# Fitting a nanobody to a pyridoxamine 5'-phosphate oxidase-like domain

The site on this target, a pyridoxamine 5'-phosphate oxidase-like domain-containing protein from Secundilactobacillus, posed a mixed chemical problem. Its strands offered backbone groups for hydrogen bonding, its helices displayed nonpolar side chains, and charged residues lay among them. A binder had to cover the greasy surface without leaving polar groups buried and unpaired.

Target sequence: MQKTELTRILTAGGQVAVATLTEDATSPDVRIVIFSYMPDTHQLIFSTVSDSPKTAEITAHSTGAFTTIPAGNQDVVRAKNVTVKKVDATDEITSVYYDKYPFAKKMADNHSFYALEFTTAEVTADGETATVTF

Starting nanobody (VHH): EVQLVESGGGLVQAGGSLRLSCAASGRTSSVSAMGWFRQAPGKERTFVARIITVDPYTYYADSVKGRFTISRDNAKNTVYLQMNSLKPEDTAIYYCAAGLDFAFVDKWDYWGQGTQVTVSS

Backbone model:
Amino acid sequence: MQKTELTRILTAGGQVAVATLTEDATSPDVRIVIFSYMPDTHQLIFSTVSDSPKTAEITAHSTGAFTTIPAGNQDVVRAKNVTVKKVDATDEITSVYYDKYPFAKKMADNHSFYALEFTTAEVTADGETATVTF
Amino acid sequence: EVQLVESGGGLVQAGGSLRLSCAASGRTSSVSAMGWFRQAPGKERTFVARIITVDPYTYYADSVKGRFTISRDNAKNTVYLQMNSLKPEDTAIYYCAAGLDFAFVDKWDYWGQGTQVTVSS
């Protein structure tokens, strides 16, 4: 299994299920978000309303997990032990995100950027699953 | 604080067409996405189509892709679902929904009461 397949799946993918903890850490909480991938930093980037319940969960607990939502095939990237955190809206992040989602730029004023950061992931491509570590 | 009212449902023969409308009222400036769902008798409600309100970025369930078209009239705060090549399997109550944050594809904050579509063979 190659890091090339991970990059292909995350670059082509548009939706990811993100698990975080509730603020009191008694339950997982899962949402499906649109995302863009930053291959140089191994980050899945999403943007959301700055004061939403999900952002409160992330502020309280940075631990998470994700799995991509396949489209048109069975290719998936999933990861446990993910760090979820707020990130600055740098030129690198915003150029990639708004190129993929031009409509999001029109709503940027009340949104913040968040990253899913991982060092190990499972990649399923062409019916075969392998672990990738960075 | 957003009210959604569907209209345009009815009885139609297989292969026919129908256009549904969803009028939004109230604090509509906060709505970032609108969509259509449907619920067949005895089944769970399922996604049909979604549109982003600031741009006509659209998404469709595989079962309706190529047959249904979602569109929006910003001046009227109205979303439409053009349904072509209808099949008996499309028979359902169709619900309009509105979301406040486009990032969350599975979070729908407001719902209409639904309009019945019946497709006879």

All structures and outcomes were computed, and none was confirmed by experiment. Each round was compared with the best design so far, called the template. Residues are numbered sequentially along each chain, not by an antibody scheme, and all substitutions were in the binder.

## Round 1: I52A/D101L

I52A/D101L was computed to be strongly unfavorable. In the template, I52 of CDR2 rested on target F103, while D101 of CDR3 hydrogen-bonded to target T48 and the V49 backbone. The variant could not be placed confidently on the target. Alanine offers less nonpolar surface and a leucine side chain cannot hydrogen-bond, so either change could have been responsible. The starting design remained the template.

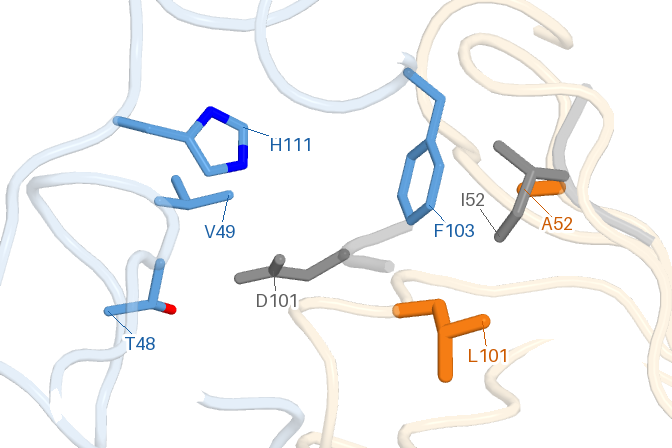
D101L/I52A is overlaid on the template's pose near target T48, V49 and F103, with old side chains in gray, new ones in orange and target residues in blue. These views use one predicted model apiece and draw its polar contacts as dashes; a bond that most other predictions lack is treated as absent in the text.

## Round 2: I52L/D101E

For I52L/D101E, the computed effect was also strongly unfavorable. No reliable binding arrangement emerged, although both substitutions preserved chemical class. Leucine branches differently from isoleucine, and glutamate holds its carboxylate farther out than aspartate. Geometry therefore seemed to matter at target F103, at T48 and V49, or in both places. Neither substitution was kept.

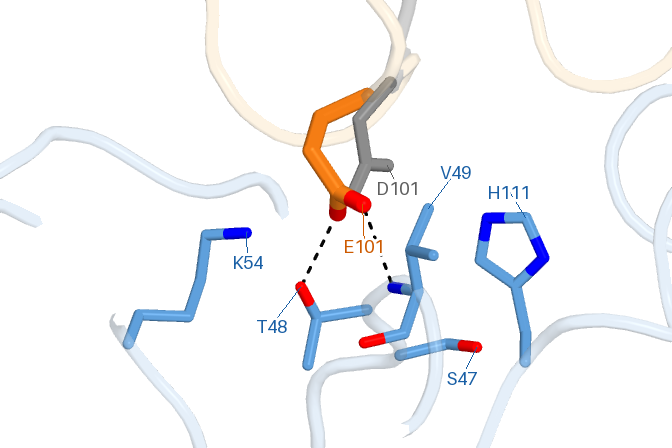
D101E is shown beside target T48, V49 and K54.

## Round 3: V54F/D55S/F102W/D106W

V54F/D55S/F102W/D106W was computed to be highly unfavorable and was discarded. Binder V54 had touched target F103 and M107, and binder D55 had formed a salt bridge with target K106. In CDR3, F102 had nestled among target I34, F103, A104, M107 and H111, while binder D106 had hydrogen-bonded to the target I32 backbone. The variant's placement was uncertain. Crowding by the larger rings and loss of the carboxylates were both plausible causes.

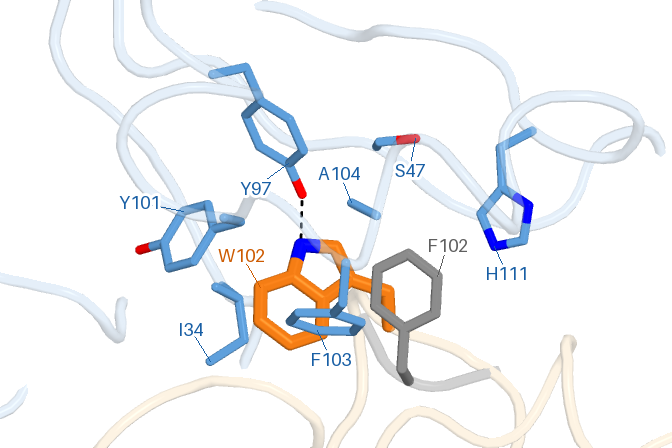
F102W is shown among target I34, Y97, F103, A104 and H111.

## Round 4: D55Q/D101M

A large unfavorable effect was computed for D55Q/D101M, and the template stood. Glutamine lacked the charge to pair with target K106, and methionine was a poor substitute for a carboxylate accepting hydrogen bonds at target T48 and V49. The modelled complex was too uncertain to show what either new side chain did.

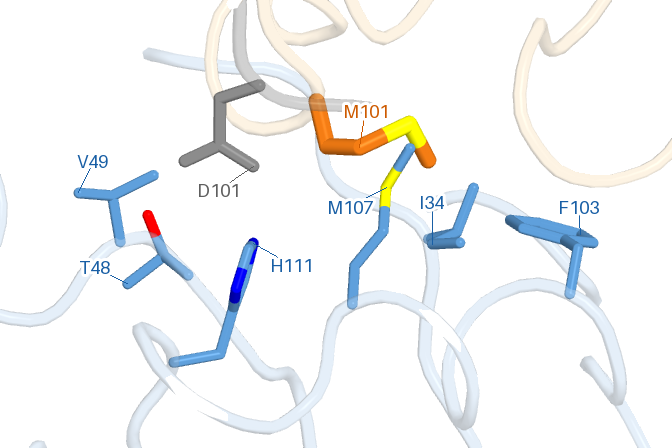
D101M is superimposed on the template's pose near target T48, V49 and H111.

## Round 5: A103S/K107R

A103S/K107R was computed to be favorable. Binder A103, in CDR3, had leaned on target T48 and shared a backbone hydrogen bond with target I34. Serine kept that bond and added hydrogen bonding to the side chain and backbone of target S47. Binder D101 also settled against target T48.

Binder K107 had no steady partner, whereas arginine formed a salt bridge with target D29 and a hydrogen bond to the V30 backbone, despite approaching the positive charge of target R31. Both substitutions appeared to satisfy polar groups on the target's strands, but their contributions could not be separated. The pair entered the template.

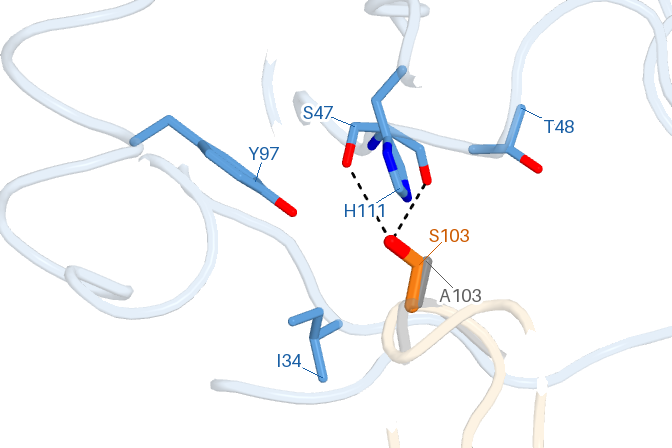
A103S is shown with target I34, S47 and T48.

## Round 6: S32Y/V54T

The computed outcome of S32Y/V54T was strongly unfavorable. S32 of CDR1 had lain against target M107. Binder V54 had touched target K106 and M107, with its backbone hydrogen-bonded to that lysine. No trustworthy pose was found for the variant. Tyrosine may have been too bulky here, or threonine may have brought a hydroxyl into a nonpolar contact. Both were dropped.

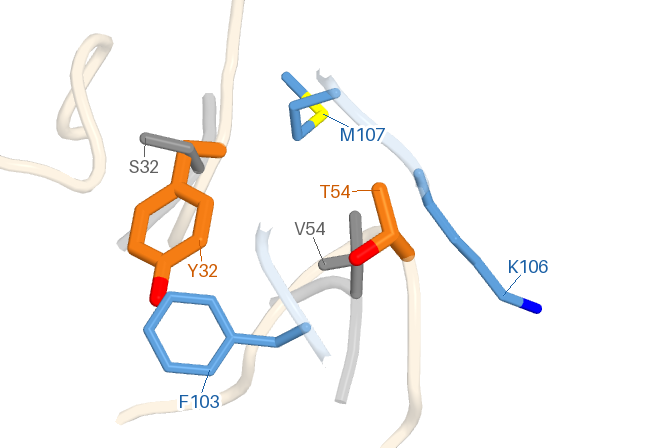
V54T/S32Y is shown beside target F103, K106 and M107.

## Round 7: S29G/S30R/F102Y/R107Y

S29G/S30R/F102Y/R107Y was computed to be favorable. CDR1 positions 29 and 30 had no persistent target contact before or after. Binder Y102 preserved the phenylalanine's packing and added a hydrogen bond to target S47, as a ring tipped with a hydroxyl can. Binder Y107 gave up arginine's links to target D29 and V30 and lay against target K54.

Elsewhere, binder D55 gained packing against target K106, and binder F104 lost touch with target T48. No single substitution could be credited, and all four were carried forward.

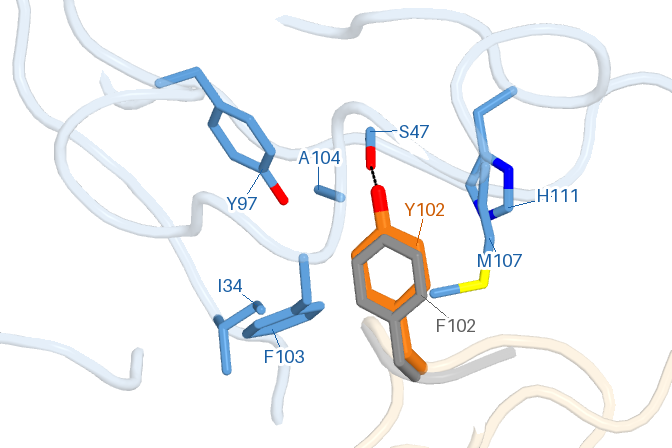
F102Y is shown among target I34, S47, F103, M107 and H111.

## Round 8: Y107R

The reversion Y107R had a favorable computed effect and joined the template. Arginine recovered the salt bridge with target D29 and the hydrogen bond to the V30 backbone, while lying along target R31 and K54. Binder F104 regained target T48 and lost a contact with target I58.

Arginine's polar interactions apparently outweighed any repulsion from target R31. This isolated comparison also suggested that round 7 had succeeded in spite of R107Y: a favorable group of substitutions can conceal a costly member.

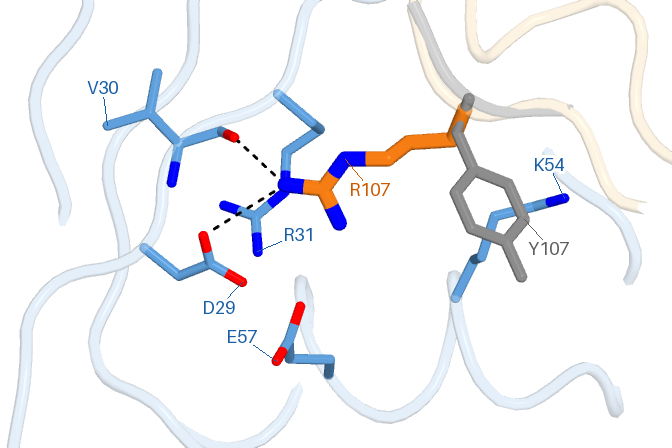
Y107R is shown with target D29, V30, R31 and K54.

## Round 9: D101T

D101T was computed to be strongly unfavorable and was rejected. In this template, the aspartate sat against target T48 and V49 and hydrogen-bonded to the V49 backbone. With threonine, the binder had no dependable placement. Threonine is polar, but it is neutral and branches near the backbone, so it probably could not reproduce the carboxylate's interaction. Since a change here sufficed on its own, losing D101 became a likely contributor in rounds 1, 2 and 4.

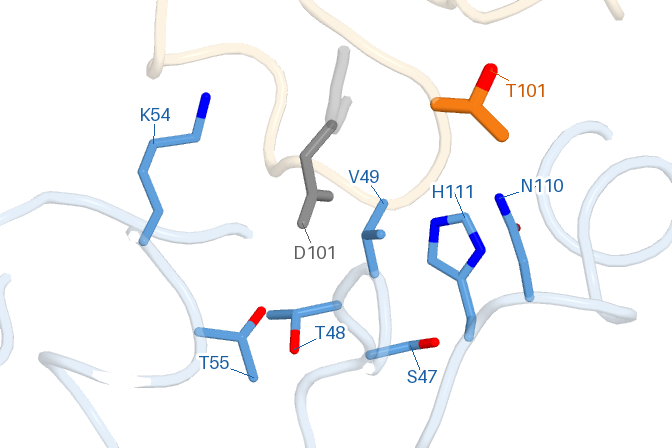
D101T is overlaid on the template's pose near target T48, V49 and K54.

## Round 10: D101L/Y102F

With D101L/Y102F, the computed result was highly unfavorable. The variant's position on the target was unresolved. Phenylalanine had occupied the pocket between target I34 and M107 in earlier templates, so suspicion fell mainly on leucine, which could not maintain the bond to the target V49 backbone. The template was unchanged.

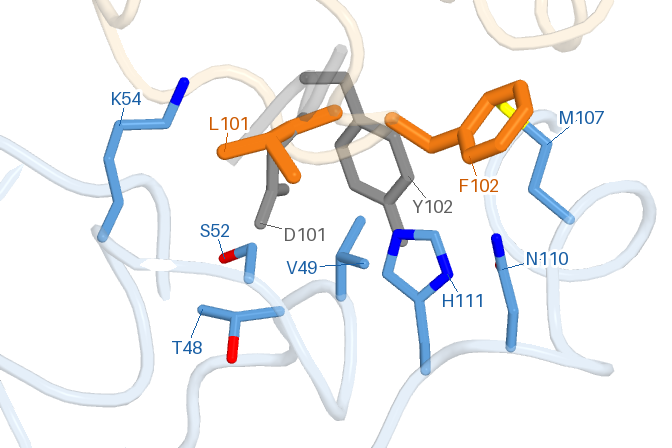
Y102F/D101L is laid over the template's pose near target T48, V49, M107 and H111.

## Round 11: D55E/D101T/Y102R/S103A

D55E/D101T/Y102R/S103A was computed to be unfavorable by a wide margin and was not retained. No credible complex was obtained. D101T had already been damaging alone, so little could be learned about its companions. In principle, glutamate altered the reach toward target K106, arginine brought charge to a largely nonpolar pocket, and alanine removed the hydroxyl near target S47.

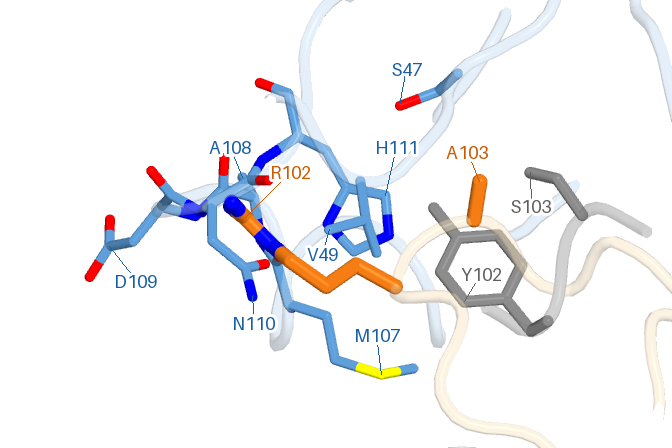
Y102R/S103A is superimposed on the template's pose near target S47, M107, D109 and H111.

## Round 12: V54G/D55L/Y57D/F104Y

A strongly unfavorable effect was computed for V54G/D55L/Y57D/F104Y. Binder V54, D55 and Y57 had together covered target P102, F103, K106 and M107, while binder F104 had fitted among target R31, V33, T48 and K54. The variant could not be positioned reliably. Removing the valine side chain, the salt bridge and the aromatic ring from CDR2 may have undone its fit to the helix, although the added hydroxyl at binder position 104 could also have contributed. None was kept.

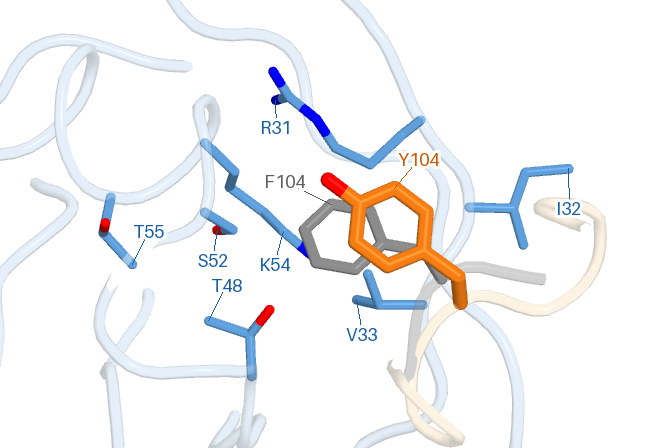
F104Y is shown among target R31, V33, T48 and K54.

## Round 13: F104D

F104D was computed to be unfavorable. The aspartate still touched target R31 and K54, and both it and binder D101 formed salt bridges with that lysine. However, the ring's contacts with target V33 and T48 disappeared. Binder V105 also lost target Q15, and binder D106 lost its contact with target R31 and its bond to the I32 backbone. The new charge pairs apparently did not repay the loss of packing along the loop, and F104 stayed.

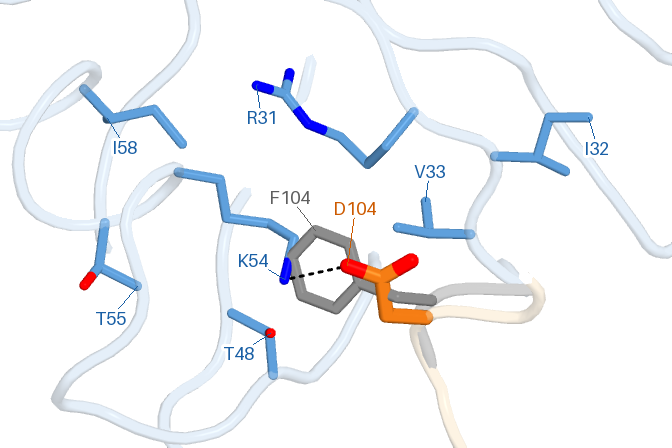
F104D is shown among target R31, V33, T48 and K54.

## Round 14: Y57N/Y102F

Y57N/Y102F had a strongly unfavorable computed effect, leaving the template as it was. Binder N57 retained contact with target F103 but no longer reached P102. Binder D55 lost its packing and salt bridge with target K106, and binder D106 lost contact with target R31.

Binder F102 touched the same residues as Y102, whose hydrogen bond to target S47 was no longer seen in this template. The contacts thus pointed toward a loosened CDR2, although neither substitution was tested alone.

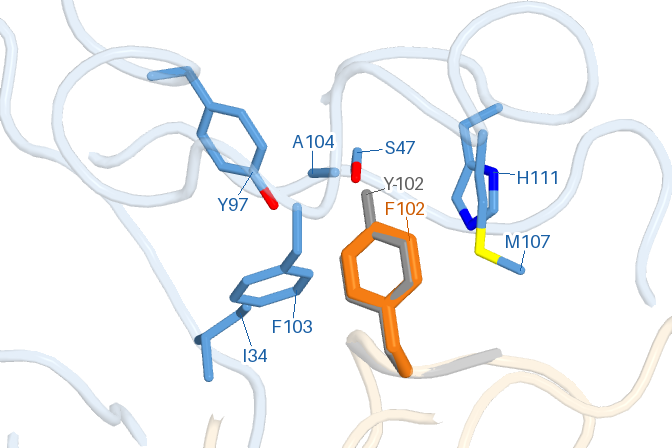
Y102F is shown among target I34, S47, F103, M107 and H111.

## Round 15: D101V/R107N

D101V/R107N was computed to be highly unfavorable and was set aside. The variant had no well-defined pose. Valine could not replace aspartate's hydrogen bond to the target V49 backbone, and asparagine lacked the charge and reach that arginine had brought to target D29. Rounds 8 and 9 suggested that both losses could matter.

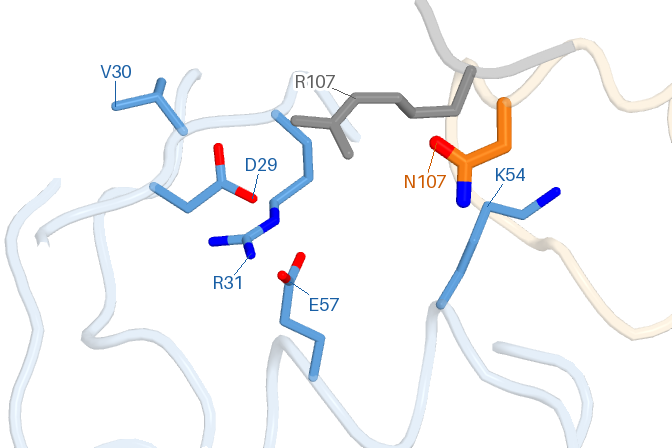
R107N is overlaid on the template's pose near target D29, V30, R31 and K54.

## The resulting design and what the predictions favor

The best design was the template from round 8: EVQLVESGGGLVQAGGSLRLSCAASGRTGRVSAMGWFRQAPGKERTFVARIITVDPYTYYADSVKGRFTISRDNAKNTVYLQMNSLKPEDTAIYYCAAGLDYSFVDRWDYWGQGTQVTVSS

It carried S29G/S30R/F102Y/A103S/K107R and was computed to be far more favorable than the start, with moderate confidence in its predicted interface.

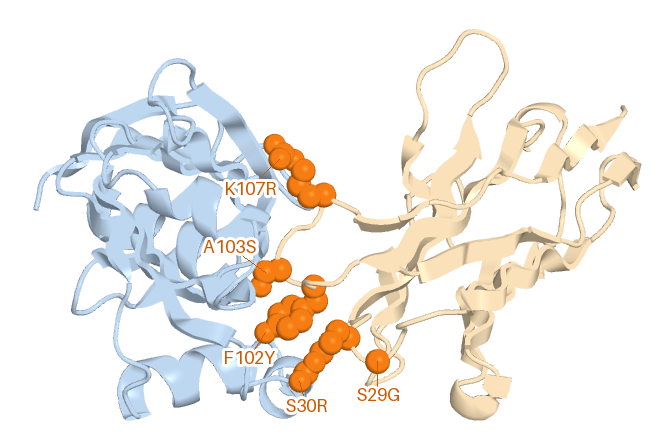
The whole final complex is shown with the target in pale blue, the binder in pale orange and side chains that differ from the start as orange spheres.

The predictions favored a CDR3 that paired its backbone with a target strand, binder S103 with target I34 and binder V105 with target I32, supported by binder D106. Around this pairing they favored aspartate at 101 beside target V49, an aromatic ring at 102 between target I34 and M107, phenylalanine at 104 against target V33 and T48, and arginine at 107 reaching target D29. Single substitutions supported the choices at 101, 104 and 107. The hydroxyls at 102 and 103 and the CDR1 changes were favorable only as parts of groups.

On the target helix spanning P102 to M107, the predictions favored the original CDR2: aliphatic I52 and V54, aromatic Y57, and acidic D55 paired with target K106. That evidence came entirely from combined substitutions. The changes most clearly to avoid were replacing binder D101, trading the ring of F104 for a carboxylate, and giving up R107. More tentatively, the predictions argued against stripping down CDR2 or placing bulky rings at binder positions 32, 54 and 106.